# A minibinder against a Deinococcus N-acetyltransferase

Let's begin with an arginine. It sat near the end of a helix in our target, an N-acetyltransferase from Deinococcus, and aromatic, aliphatic and acidic side chains of a 64-residue minibinder all gathered around it. Every structure and binding effect here came from a model's prediction of the interface, and none was measured.

The target sequence: MTDPFPYTFRLANMNDLETLATHRYEMFSDMGLKEKVDLEAMREAFVPWVKAQMQAETYLTFFAQKEGQVVAGAALMLVNWPPGHLDANPMRGYLLNVYTQPENRKKGLARLLVEQVIDECRRRKIRALSLHASEYGRPLYEKLGFQNTNEMRIQLGD

The starting binder: MRRRVFSPEDFELLHDLLAEFARRFAEKNGRRGVTAEEYLRFWRAFLKVFDENGAEEVIRRFLR

This is the structural model for those sequences.
């Protein structure tokens, strides 16, 4: 019998910038956005942006590894938010870049990484964690307790 | 209750300790490894003890 869960976990560091960019590129590519969006330009913009956020400690990435190689990730972006009915803490979380390499899918990695993000929010006393769900990811997030809200978006173009 | 700042080094240490605990747990139960659900359950137990008492208490409770 093979090991049913041969993974370890770590946080991303500054040596991982290309891996982070690749995960974001592949995530959007898997969503069918390659024909609609210049993903190379997005990748080029993302690297310096995520480096700055990591230096400011406002973007944390949880990695899963197999045999020393990163195979999946999920990121927590910390957002300054007006205090409101949820609590006086002006810090909110935004879940981003949930990506698993195709070969390692259906092993519980995305769930476990998102649970770690949720746990980190709890440790920081962050009471709201938001995301924009793809159709593919929605069942996982609903199972974990994410709910639709009344947040709305207008696309302003140009 | 005392909360510890969670550094990248502590995060990696805790997962290394958990991997060793999981290996011992699996061996004790005649298994090749643990499931994802078991890993998450153990992780949360480790995190709770770490937050209250630090890494040495995690070692004492789970790896002794």
């Amino acid at each position: 019998m093979t090991d049913p869960f041969p993974y370890t976990f770590r946080l991303a560091n500054m040596n991982d910038l290309e891996t982070l960019a690749t995960h974001r590129y592949e995530m959007f590519s898997d969503m069918g956005l390659k024909e609609k969006v210049d993903l190379e330009a997005m990748r080029e913009a993302f690297v310096p942006w995520v480096k700055a956020q990591m230096q400011a400690e406002t973007y944390l990435t949880f990695f899963a590894q197999k045999e020393g190689q990163v195979v999946a990730g999920a990121a927590l972006m910390l957002v300054n938010w007006p205090p409101g009915h949820l609590d006086a803490n002006p810090m909110r979380g935004y879940l981003l870049n949930v990506y698993t390499q195709p070969e390692n899918r259906k092993k519980g990695l995305a769930r476990l990484l998102v649970e770690q993000v949720i746990d980190e929010c709890r440790r920081r006393k962050i009471r709201a964690l938001s995301l924009h769900a793809s159709e593919y990811g929605r069942p996982l997030y609903e199972k974990l307790g994410f709910q639709n809200t009344n947040e709305m978006r207008i696309q302003l173009g140009d | 209750m005392r909360r510890r700042v969670f550094s990248p080094e502590d995060f990696e240490l805790l997962h290394d300790l958990l991997a060793e605990f999981a290996r011992r747990f699996a061996e004790k139960n005649g298994r090749r490894g643990v499931t994802a659900e078991e890993y998450l359950r153990f992780w949360r137990a480790f995190l709770k003890v770490f937050d209250e008492n630090g890494a040495e208490e995690v070692i004492r409770r789970f790896l002794r």

That arginine was the target's R123. The binder's first helix lay along the target strand carrying F9, R10 and L11, while its second followed the target helix from R111 to R123. Each mutant was compared with the reference, the best design up to that point.

## The binder's loops and the rim of the site

We start with R3Q, in the binder's N-terminal loop, where the arginine only grazed target R123. Predicted binding was essentially unchanged. The glutamine brushed target R124 instead, and binder R44 gained contact with target D119, but neither shift seemed to matter.

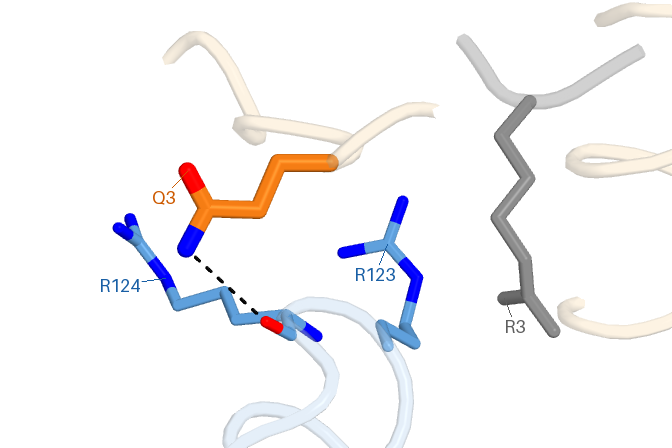
R3Q near target R123 and R124, with the old binder laid onto the new pose, the old side chain gray, the new one orange and target residues blue. Only one of the repeated predictions is pictured each time, with dashes for its possible hydrogen bonds; only those that persist from model to model count as bonds in the text.

G33M changed a glycine in the loop between the binder's helices, lightly touching target D3 and P4. This mutant was a poorer predicted binder, and the model could not place it reliably. Perhaps the loop needed glycine's backbone freedom, or had no room for a side chain.

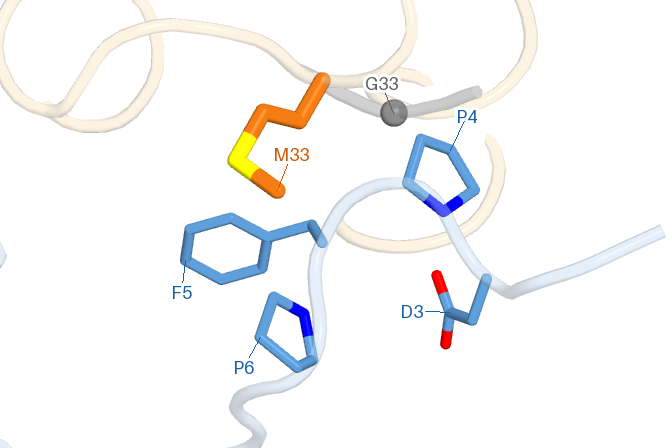
G33M with target D3, P4, F5 and P6.

On the second helix, F50Y added a hydroxyl to a ring that just reached target R123. Expected affinity stayed about level. The tyrosine remained equally peripheral, apparently giving its hydroxyl little to do.

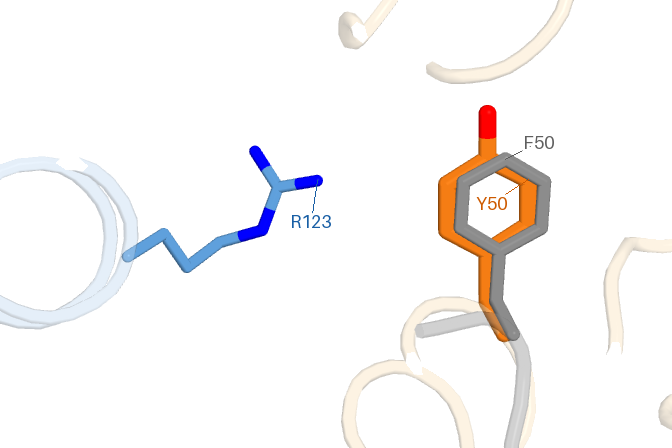
F50Y beside target R123.

G33A returned to the glycine beside target D3 and P4, this time adding only a methyl group. It was predicted to bind more weakly, again without a trustworthy placement. So methionine's bulk was probably not the whole story: this loop seemed to want glycine itself.

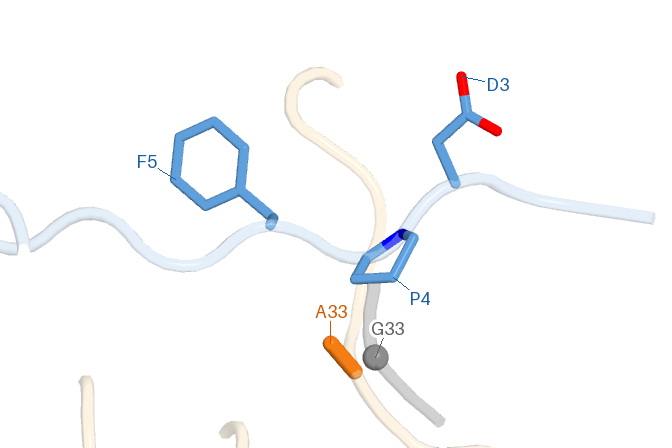
G33A with target D3, P4 and F5.

R3K kept the positive charge at the binder position skimming target R123. Predicted binding held steady. Lysine made the same faint contact, and with glutamine also tolerated, the position looked permissive.

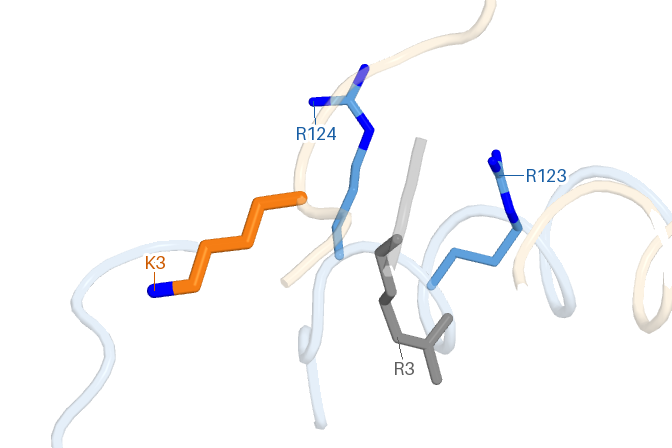
R3K near target R123 and R124, with the old binder laid onto the new pose.

R32E reversed the charge of a binder loop residue that lay against target M1 and T2 and hydrogen-bonded to the M1 backbone. The mutant was about as good a predicted binder as the reference. Glutamate lost that bond and merely brushed target T2 and D3, suggesting that contacts with this possibly mobile tip counted for little.

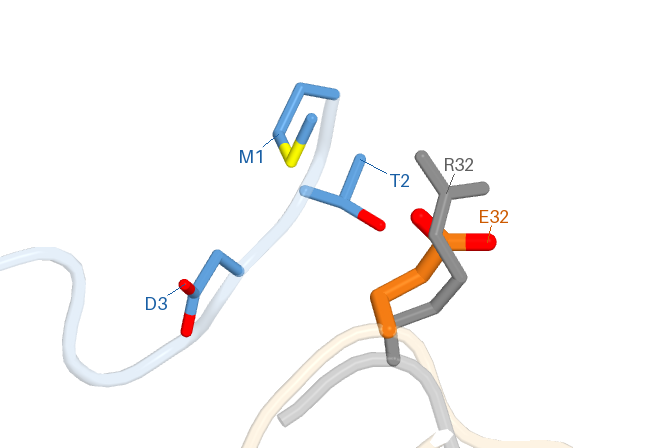
R32E with target M1, T2 and D3.

V5L lengthened a binder loop side chain that had only glancing contact with target R123. There was no real change in predicted binding. Leucine did settle against the arginine, but the extra contact brought no evident benefit.

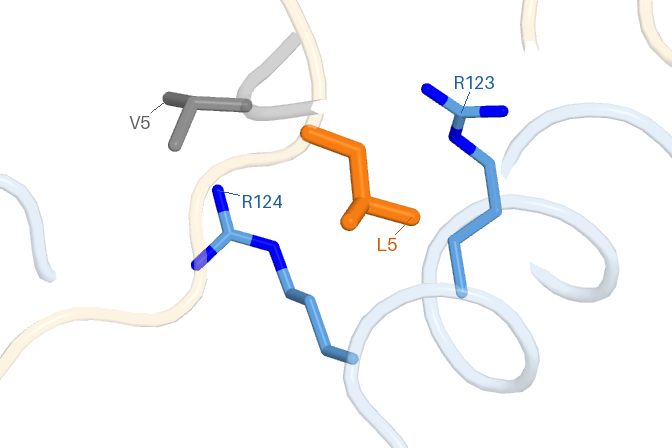
V5L with target R123 and R124.

## Around the target's strand and hydrophobic patch

Now look at the binder's first helix. F11V replaced a ring resting against target F9, R10, L11 and F62. The edit was expected to reduce affinity. No dependable binding arrangement emerged, plausibly because valine was too short to cover that patch. We stayed with the starting design.

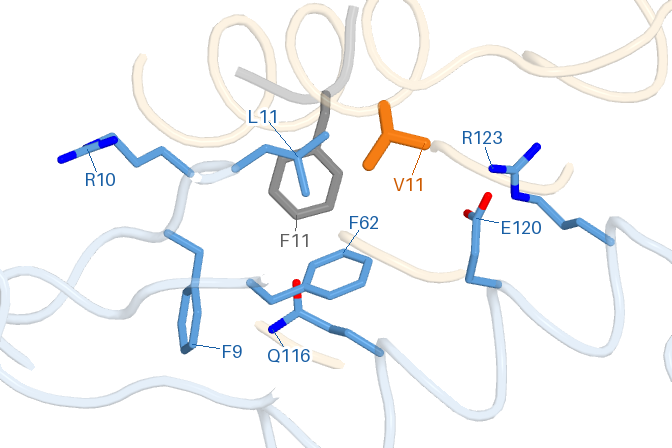
F11V with target F9, R10, L11, F62 and nearby helix residues.

A36F put a ring on the second helix, where alanine had nestled against target F5. Predicted binding was reduced, and the complex could not be modelled with confidence. The likely explanation was crowding in a spot that suited a small side chain.

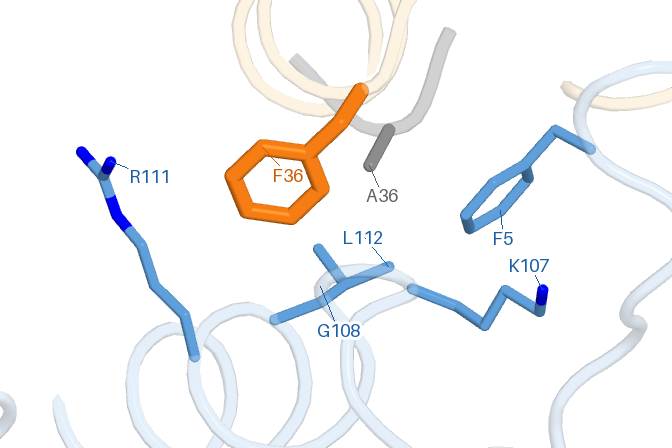
A36F with target F5, K107, G108, R111 and L112.

E12N removed a negative charge from the first helix, where the glutamate leaned on target R10. This mutant was predicted to bind more tightly and became the reference. Asparagine kept that contact and hydrogen-bonded to the backbone of target L11, probably because its amide could donate a bond, as a carboxylate cannot.

Elsewhere, binder H15 gained a hydrogen bond to target Q116, binder V34 paired backbones with target F5, and binder A36 reached target L112. The whole interface seemed to seat better.

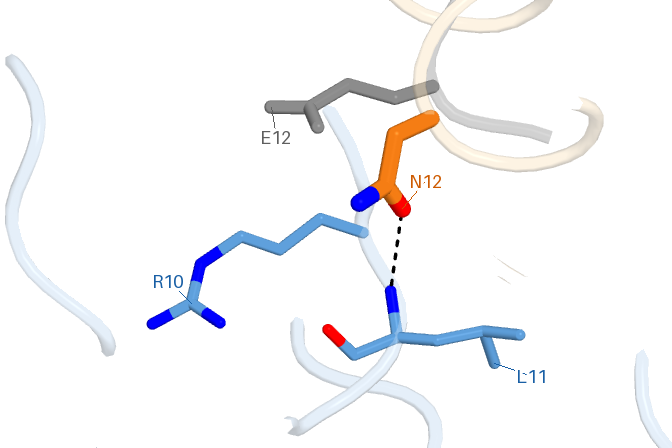
E12N with target R10 and L11.

On that background, F11L revisited the binder ring spanning target F9, R10, L11 and F62. The result was a poorer predicted binder. Leucine reached only target L11 and F62, while binder N12 lost contact with target R10 and binder Y39 lost a hydrogen bond to target T8. Recall the valine: hydrophobic character alone apparently could not replace the broad ring.

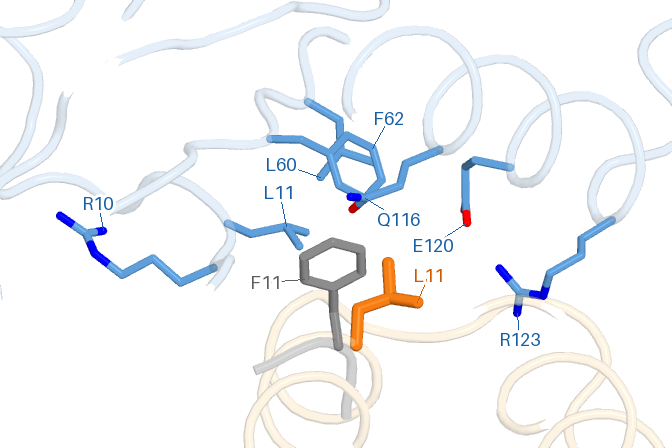
F11L with target R10, L11, L60, F62 and nearby helix residues.

P8R changed the proline at the start of the binder's first helix, which sat against target L11. Predicted binding improved, and the reference now carried P8R/E12N. Arginine kept the L11 contact, extended to target N13 and hydrogen-bonded to the backbone of target A12. The backbone of binder R4 also gained a hydrogen bond to target R123. A long side chain with a donor tip likely suited this edge, offering both nonpolar and polar contact.

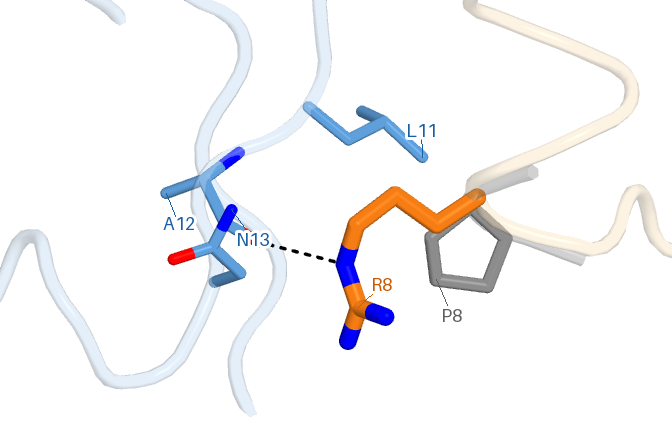
P8R with target L11, A12 and N13.

## Along the target's helix

F6Y added a hydroxyl to the binder loop ring lying against target R123. Expected affinity hardly moved. Tyrosine kept the contact and formed a hydrogen bond with target E120. Why no gain? Possibly the new bond only replaced ones to water.

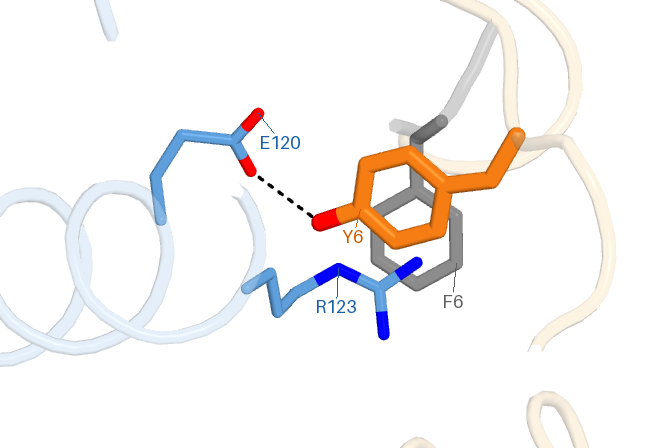
F6Y with target E120 and R123.

Next door came V5I, at a binder valine that by now rested on target R124. Predicted binding was much the same, although isoleucine held no consistent contact with the target. Together with the leucine result, this suggested that little depended on the position.

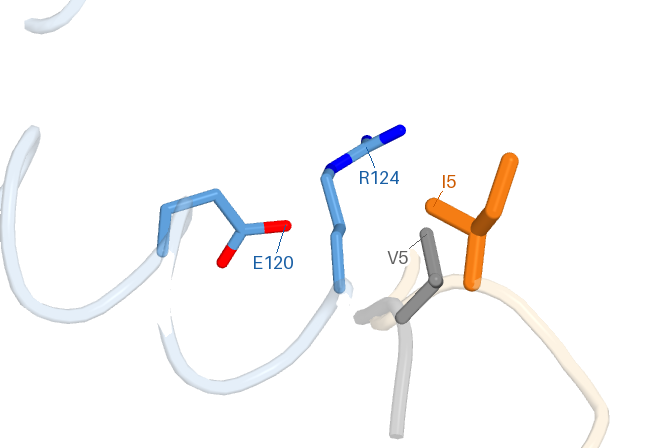
V5I with target E120 and R124.

A36E introduced a charge at the binder alanine tucked against target F5 and L112. It was predicted to bind more weakly. Glutamate kept those contacts and added target G108, and binder L40 reached target L112, but binder Y39 lost its hydrogen bond to target T8. Since phenylalanine had also fared poorly, size was a plausible problem, perhaps compounded here by charge in nonpolar surroundings.

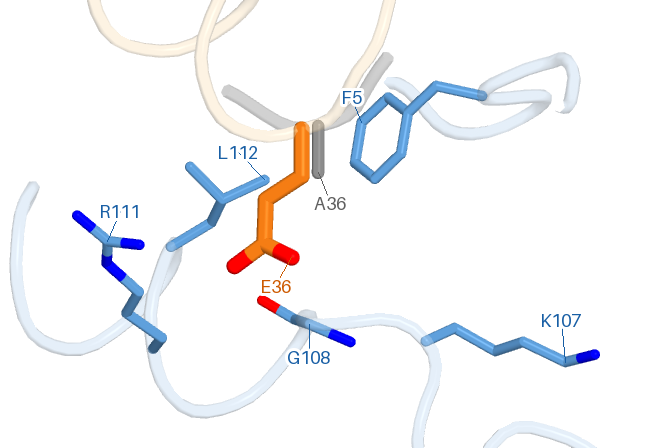
A36E with target F5, K107, G108, R111 and L112.

H15F replaced a first-helix histidine that touched target F9 and hydrogen-bonded to target Q116. The edit was expected to enhance affinity, and it joined the reference. Phenylalanine gave up the hydrogen bond but lay against target F9, R10, F62 and Q116.

Its neighbours adjusted. Binder F11 traded target F9 and R10 for E120, and binder N12 left target R10, while binder L40 and W43 gained contact with target L112 and Q116, respectively. A nonpolar ring probably filled the space between target strand and helix better than histidine had.

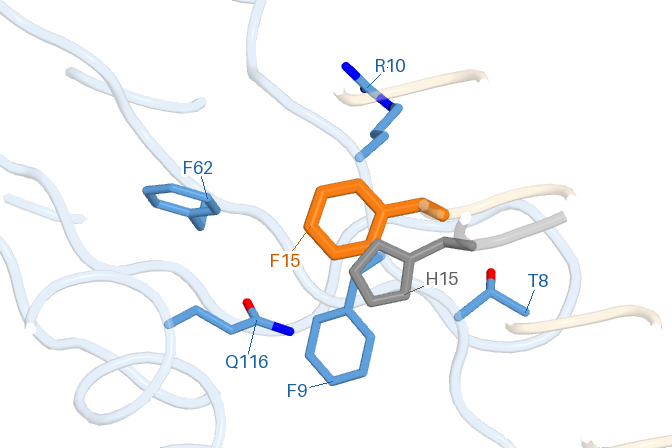
H15F with target T8, F9, R10, F62 and Q116.

R44F altered a second-helix arginine that formed salt bridges with target E115 and D119, though it also sat near the like charge of target R122. This was a far poorer predicted binder, for which the model found no convincing placement. Pairing with the acids evidently outweighed any repulsion, and a ring could offer them nothing comparable.

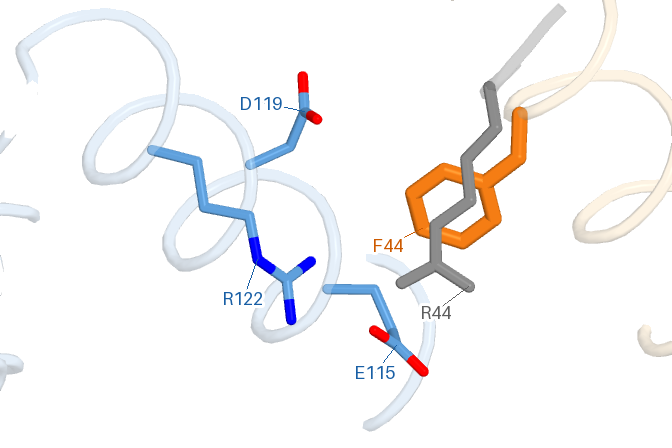
R44F with target E115, D119 and R122.

D51E lengthened the second-helix aspartate that lay against target R123 and formed a salt bridge with it. Predicted binding was reduced, so the reference stood. Glutamate still touched the arginine but lost the bridge, and binder W43 lost a hydrogen bond to target D119. The charge was the same, so the extra methylene presumably spoiled the geometry.

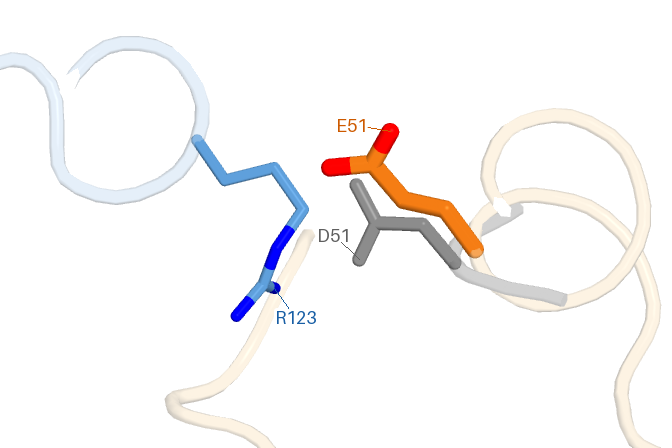
D51E beside target R123.

## The interface as a whole

The best design carried P8R/E12N/H15F, all on the first helix. It was a far better predicted binder than the start, with a confidently modelled interface.

Its sequence: MRRRVFSREDFNLLFDLLAEFARRFAEKNGRRGVTAEEYLRFWRAFLKVFDENGAEEVIRRFLR

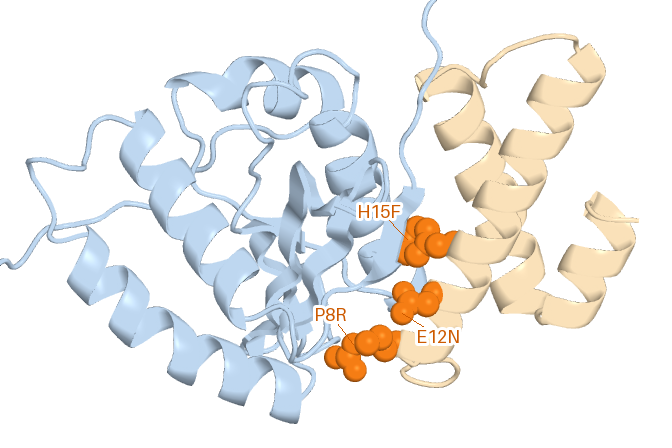
The final complex, with the target pale blue, the binder pale orange and side chains that differ from the start as orange spheres.

So what did this target want? The predictions favored phenylalanines at binder positions 11 and 15, together covering the patch around target F9, L11 and F62. Beside them, they favored hydrogen-bond donors, R8 and N12, reaching the target backbone at A12 and L11.

Along the target's helix, they favored well-placed opposite charges: binder R44 for target E115 and D119, and the short binder D51 for target R123. Binder E37 paired with target R111, and binder Y39, L40, W43 and L47 supplied further contact, though none of these was varied. Binder positions 3, 5, 6, 32 and 50 tolerated the edits tried, without predicted gain.

The predictions argued against shrinking binder F11, replacing G33, enlarging A36, trading R44 for a ring or lengthening D51. What they favored was a snug aromatic centre, bordered by polar side chains of the right reach.